# Mutating a helical minibinder against a DUF1877 family protein

The target was a DUF1877 family protein from Micromonosporaceae: MAEQYLTAYVVDGAFPQAAAGLGEPVGEATLPGRHWHELTPAFRAWGLTALAELWSTPWNSPDDADPWPFPMYADPAHASRIDAELTAFDVERVHDSHELLPGGDDDAAEEVEWLLDEKFPTWFAAARTAGLGLYLLRDGAR

The starting design was a minibinder of 63 residues: LSAEERLYIRFQRSKKIFNAGIRAGTLTREEFAEIYAVFHEADAEKARRLQKRFNRYLARKAA

This is the structural model for those sequences.
Amino acid sequence: MAEQYLTAYVVDGAFPQAAAGLGEPVGEATLPGRHWHELTPAFRAWGLTALAELWSTPWNSPDDADPWPFPMYADPAHASRIDAELTAFDVERVHDSHELLPGGDDDAAEEVEWLLDEKFPTWFAAARTAGLGLYLLRDGAR
Amino acid sequence: LSAEERLYIRFQRSKKIFNAGIRAGTLTREEFAEIYAVFHEADAEKARRLQKRFNRYLARKAA
Repeated sequence: MAEQYLTAYVVDGAFPQAAAGLGEPVGEATLPGRHWHELTPAFRAWGLTALAELWSTPWNSPDDADPWPFPMYADPAHASRIDAELTAFDVERVHDSHELLPGGDDDAAEEVEWLLDEKFPTWFAAARTAGLGLYLLRDGAR
Repeated sequence: LSAEERLYIRFQRSKKIFNAGIRAGTLTREEFAEIYAVFHEADAEKARRLQKRFNRYLARKAA
């Protein structure tokens, strides 16, 4: 089965120069399939605008770059905006919008729901508690 | 069919019943309890996730 992986790190404000010393991740997620970049329009349609910016913007990359693994960074202010969006979001909308999802099936909806309802809130809360940003790396099958 | 294969079929069927019931607004607590038992046997983590969805469903019906 083709899979992608998402790894999360809480990083200090000296990032990006400290990327090589990331330490232990605060969490991980598996994303079944290959087309998880396609979540950006779904996030926008759901009003998760700050999350969509994070998800679609390769960190520390030239404008025309298409890096893989795909690096993402939310500084503390950006992370706070995402946390507020997730707190307000009714995650059941994921199951009502299956046509916006990679694969468009119940399994994809379950994984996206878990990502938005459990994984991201946990990771952004860890960053908030530390007063730091969140670095995300999406890797695996392209 | 092995026991694992029979459980998987029940799990997939229960998932469909749950999603249809949520969408139609007709899912009862008794029906949920039956679905939950199948999920818990198959994957306790997914059963926990399902409980959160059912709790949101109940909250929406009460509003």

All structures and binding effects described here were computed, not measured.

The site was a helical, strongly acidic surface of the target. D106, D107, E110 and E111 formed one group of carboxylates, and E92, E113, D117 and E118 another, while V91, H95 and W114 offered surfaces for side chains to rest against.

From helix 1 of the starting binder, K15 formed salt bridges with target D107 and E110, and N19 hydrogen-bonded to target D106. From helix 3, K46 paired with target E110, R49 with E111, and K52 with D117 and E118. Further along that helix, R53, R56 and R60 gathered around target E92. Every mutation below was in the binder, and every residue numbered 90 or higher belongs to the target.

## 1. R49V

The first mutation was R49V, and predicted binding worsened greatly. The arginine, on helix 3, had formed a salt bridge with target E111 while lying against W114. Valine has neither the charge nor the reach for that arrangement, which may explain why the mutant could not be placed reliably on the target. The starting design was kept.

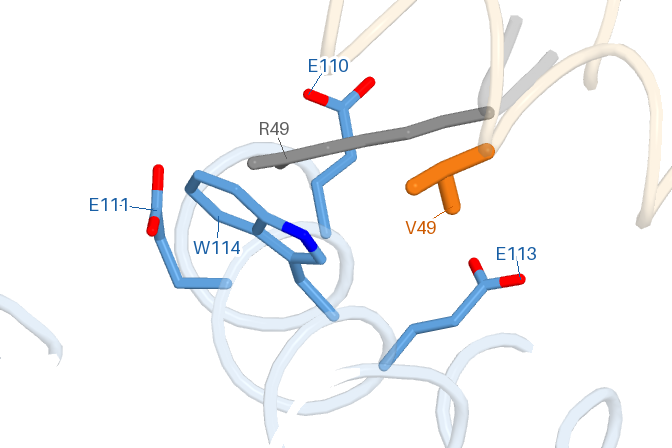
R49V is shown with the old side chain in gray, the new one in orange, and target E110, E111, E113 and W114 in blue. Throughout, dashed lines are the polar contacts of just the one model drawn; some don't hold up in repeat predictions, and the text doesn't count them.

## 2. R60Y

R60Y made the binder's predicted hold on the target weaker. Near the end of helix 3, R60 had rested against target E92, whereas tyrosine found no lasting partner. Binder R53 also lost its salt bridge to E113, although it gained contact with E92, and R49 gained a hydrogen bond to the backbone of E110. A positive charge probably suited this acidic edge better than a neutral ring. The mutation was dropped.

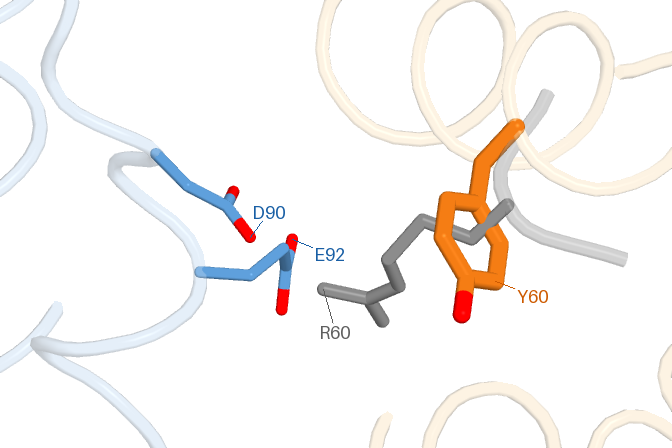
R60Y is shown with target D90 and E92.

## 3. R48F

With R48F, predicted binding stayed about where it was. Arginine at this helix 3 position had only grazed target W114, and phenylalanine settled against the indole ring. Meanwhile, the salt bridge between binder R53 and target E113 disappeared. The gain and loss may have offset each other, and the starting design remained the best design so far.

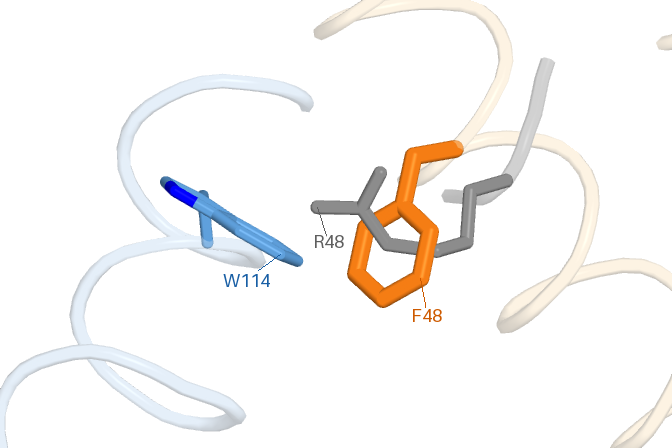
R48F is shown with target W114.

## 4. K15E+R48I+R49E+R56E

For the combination K15E+R48I+R49E+R56E, the computed consequence was much poorer binding. K15 had paired with target D107 and E110, R49 with E111, and R56 with E92, E113 and D117, while R48 lay at the fringe of W114. The mutant had no dependable bound arrangement. Repulsion between the new glutamates and the target's carboxylates was a likely cause, though no single mutation could be blamed. None was retained.

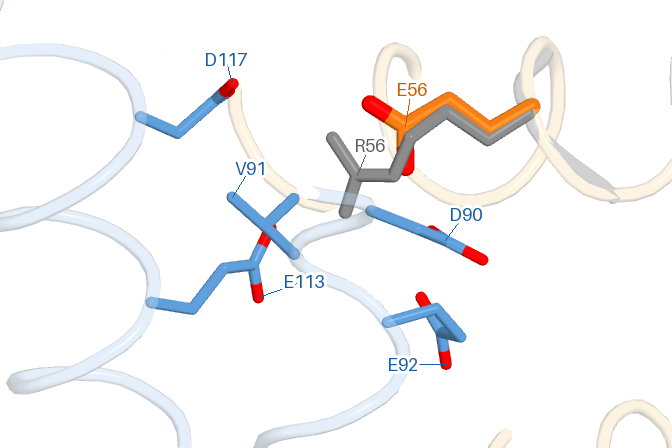
R56E is shown with target V91, E92, E113 and D117, with the mutant overlaid on the earlier design's pose.

## 5. R49I

R49I was predicted to make the design bind less well. Isoleucine offered a nonpolar surface where arginine had met target W114, but it could not replace the salt bridge to E111, and the binder's position became uncertain. The setback was smaller than with valine, yet both results suggested that a branched hydrocarbon was a poor substitute for a long, charged side chain. R49 stayed.

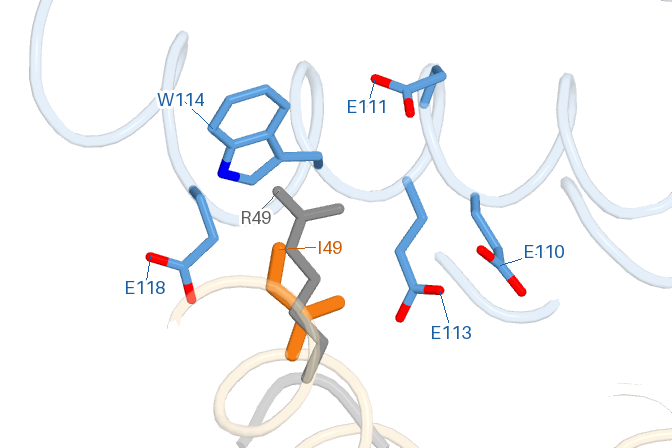
R49I is shown with target E110, E111, E113, W114 and E118.

## 6. N19R

When it came to N19R, modelled binding got better. Asparagine on helix 1 had hydrogen-bonded to target D106. Arginine lay along that residue and reached onward to form salt bridges with D107 and E110, plausibly because its broad, positive guanidinium group could serve neighbouring carboxylates together.

Other binder contacts shifted as well. R23 gained a salt bridge to target D106 and R49 a hydrogen bond to the backbone of E110, while K15 and K46 both gave up their pairing with E110. This mutant became the best design so far.

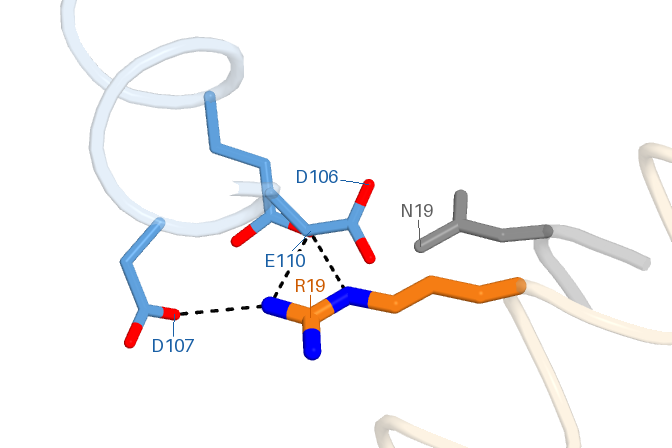
N19R is shown with target D106, D107 and E110.

## 7. R19N+R49F+K52N+R60Y

The next mutant carried R19N+R49F+K52N+R60Y, and predicted binding fell far below that of the N19R design. The replaced side chains had spanned the site: R19 paired with target D107 and E110, R49 with E111, and K52 with D117 and E118, while R60 touched E92. No convincing complex emerged, probably because so much complementary charge had gone at once. The cost of K52N or R49F alone remained unknown, and the set was discarded.

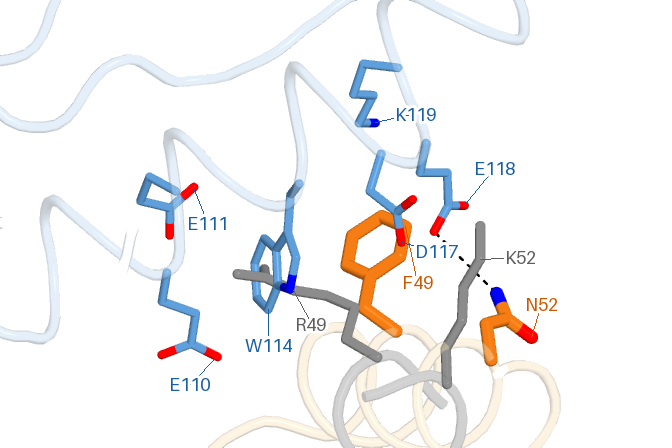
R49F and K52N are shown with target E110, E111, W114, D117 and E118.

## 8. Y8F

Y8F left the design's expected binding essentially unchanged. The mutation removed a hydroxyl group from an aromatic side chain on helix 1. Neither ring made persistent contact with the target, so the hydroxyl apparently mattered little to the interface. Y8 was kept.

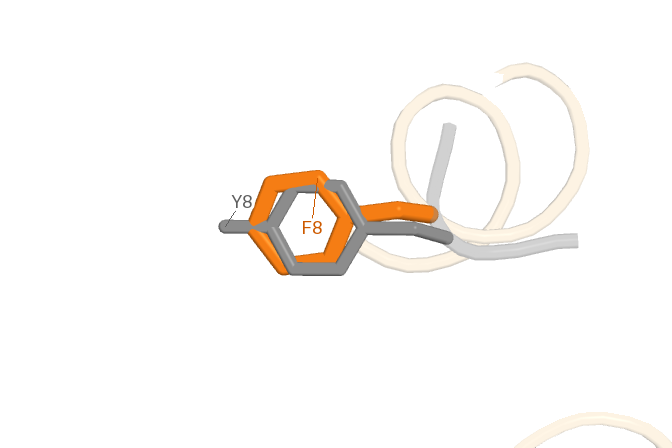
Y8F is shown with no target residue near enough to be drawn.

## 9. R56I

With R56I, computed binding got much worse. R56, on helix 3, had leaned against target V91 and formed salt bridges with E92, E113 and D117. Isoleucine might suit a neighbouring valine, but it offers nothing to a cluster of carboxylates. Losing those pairings probably explained why the mutant had no well-defined place on the target. It was not carried forward.

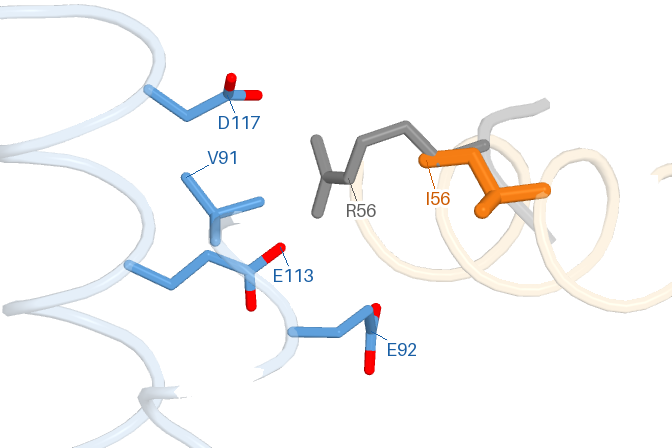
R56I is shown with target V91, E92, E113 and D117.

## 10. K46Y

The mutation here was K46Y, and predicted binding improved. Since the arrival of R19, K46 on helix 3 had lacked a stable partner. Tyrosine hydrogen-bonded to target E110 and also lay against it. A ring tipped with a hydrogen-bond donor may have suited a glutamate whose charge was already paired with R19. The design carrying N19R+K46Y became the best design so far.

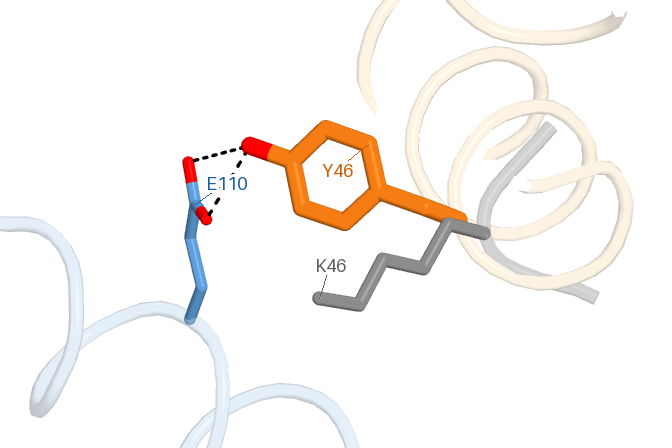
K46Y is shown with target E110.

## 11. R19K

R19K made the design a much weaker predicted binder. Lysine preserved the salt bridges to target D107 and E110 but no longer rested against D106. Positive charge alone therefore seemed insufficient. Arginine's flat guanidinium group may have offered better hydrogen-bond geometry than lysine's compact amino group, although the modest change in contacts did not account for so large a decline. R19 was retained.

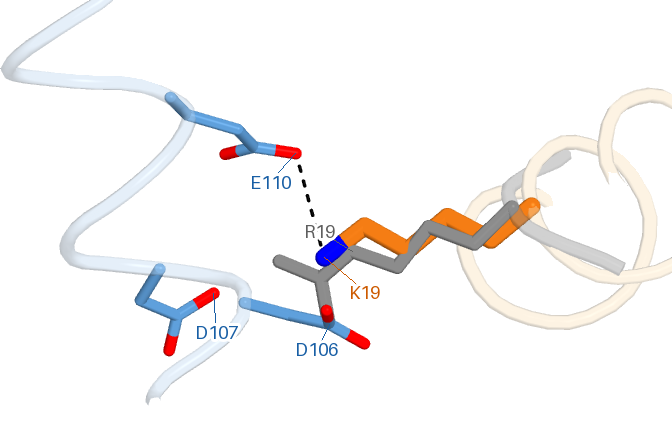
R19K is shown with target D106, D107 and E110.

## 12. R56W

As for R56W, modelled binding deteriorated sharply. Tryptophan supplied bulk where arginine had met target V91, but no charge for E92, E113 or D117, and no trustworthy binding mode was found. Together with R56I, this suggested that hydrophobic surface, whether aliphatic or aromatic, could not replace those salt bridges. The best design so far was unchanged.

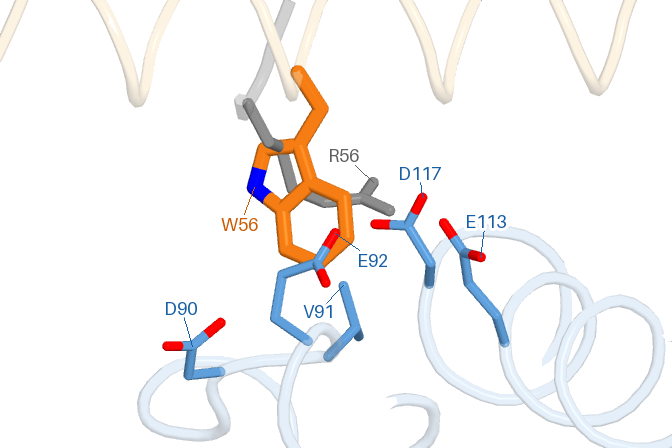
R56W is shown with target D90, V91, E92, E113 and D117.

## 13. Q12R+R19N+A24S+Q51L

The predicted consequence of Q12R+R19N+A24S+Q51L was a large loss of binding. N19 still touched target D106, but the salt bridges from position 19 to D107 and E110 vanished, as did the one from binder R49 to E111. R12 reached D107, which Q12 had not done, and K15 regained E110. Positions 24 and 51 had no regular contact before or after.

The reversal at position 19 was a plausible contributor, given mutant 6, and nearby positive charges apparently could not compensate. The whole set was dropped.

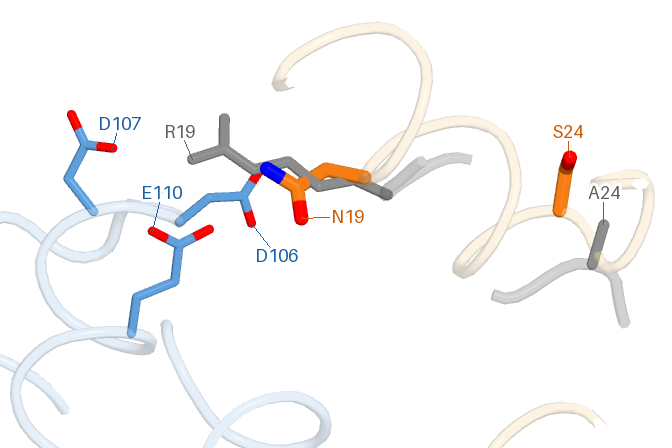
R19N and A24S are shown with target D106, D107 and E110.

## 14. E4Y+Q12E+E34R+L50Q

Together, E4Y+Q12E+E34R+L50Q made the design bind better in the prediction. Positions 4 and 12 on helix 1 and position 34 on helix 2 had no sustained contact with the target in either form. On helix 3, Q50 merely brushed target E110, as leucine had. The contacts thus did not explain the gain. An effect on the binder's own fold was possible, but no individual mutation could be credited. All four joined N19R+K46Y in the best design so far.

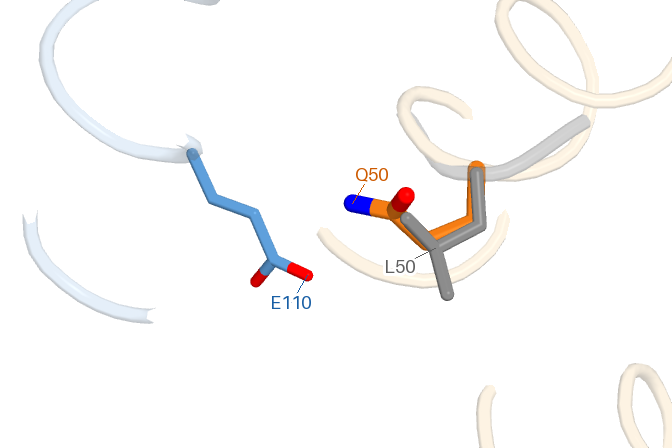
L50Q is shown with target E110.

## 15. G21K

When it came to G21K, expected binding got far worse. G21, on helix 1, had not engaged the target, yet the lysine mutant could not be positioned with any certainty. No lost contact at this position explained the result. The binder's fold may have needed glycine's small size there, and the mutation was rejected.

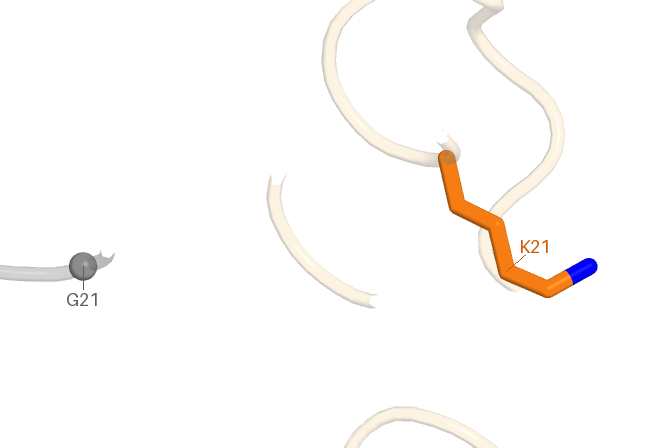
G21K is shown overlaid on the earlier design's pose, with no target residue near enough to be drawn.

## 16. R19K

R19K appeared again, now in the background of mutant 14, and predicted binding worsened greatly. This time lysine kept the contact with target D106 as well as the salt bridges to D107 and E110, and it also lay against E110. The contacts gave no reason for the decline, and they cast doubt on the loss of D106 as the explanation for mutant 11. The preference seemed to be for arginine itself, which was kept.

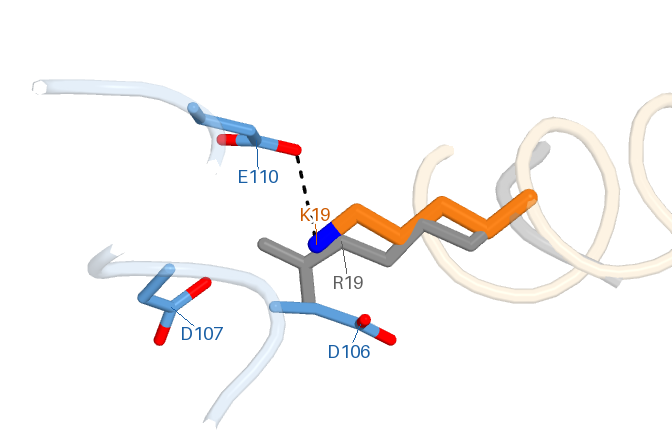
R19K is shown beside target D106, D107 and E110.

## 17. R19F

R19F made computed binding much weaker. Phenylalanine is flat, like the tip of arginine, but it carries no charge and cannot donate comparable hydrogen bonds to target D106, D107 or E110. The mutant yielded no reliable complex, suggesting that size and flatness were not enough in this acidic patch. It was set aside.

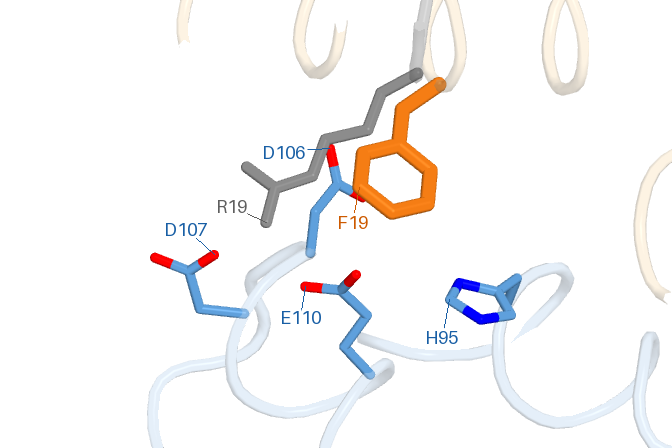
R19F is shown with target H95, D106, D107 and E110.

## The resulting design

The best design overall was mutant 14, which differed from the start by E4Y+Q12E+N19R+E34R+K46Y+L50Q. It was predicted to bind far better than the starting design, and its interface was modelled with confidence.

Its sequence was: LSAYERLYIRFERSKKIFRAGIRAGTLTREEFARIYAVFHEADAEYARRQQKRFNRYLARKAA

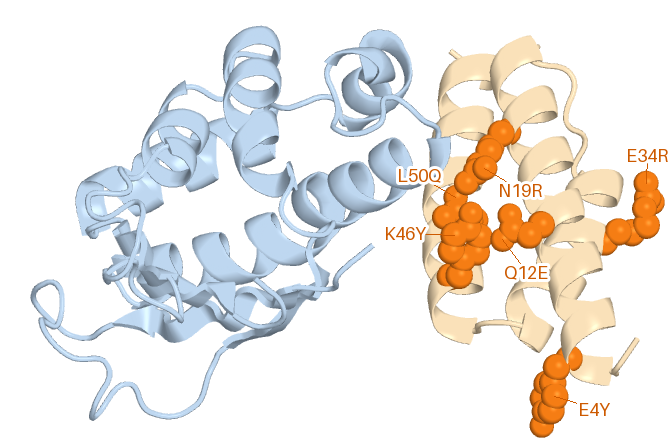
The whole final complex is shown with the target in pale blue, the binder in pale orange, and the side chains that differ from the start as orange spheres.

## What this target wants from a binder

The predictions favored long, positive side chains on helices 1 and 3 that both paired with carboxylates and lay along the target's surface. The strongest evidence was for arginine at binder position 19, facing target D106, D107 and E110; at 49, facing E111 and W114; and at 56, facing V91, E92, E113 and D117. Arginine was also preferred to tyrosine at position 60, beside E92. At position 46, with R19 present, tyrosine's hydrogen bond and close fit to E110 were favored over an unpaired lysine.

Other basic residues completed the modelled interface: binder K15 paired with target D107, R23 with D106, R48 with E118, K52 with D117 and E118, and R53 with E92. Of these, only R48 was mutated alone, and it tolerated phenylalanine beside W114 in the starting design.

The predictions disfavored hydrophobic replacements at positions 19, 49 and 56, lysine in place of R19 or G21, and combinations that removed or reversed several positive charges at the interface. They rewarded the shape and placement of a charged side chain more than the simple addition of positive charge.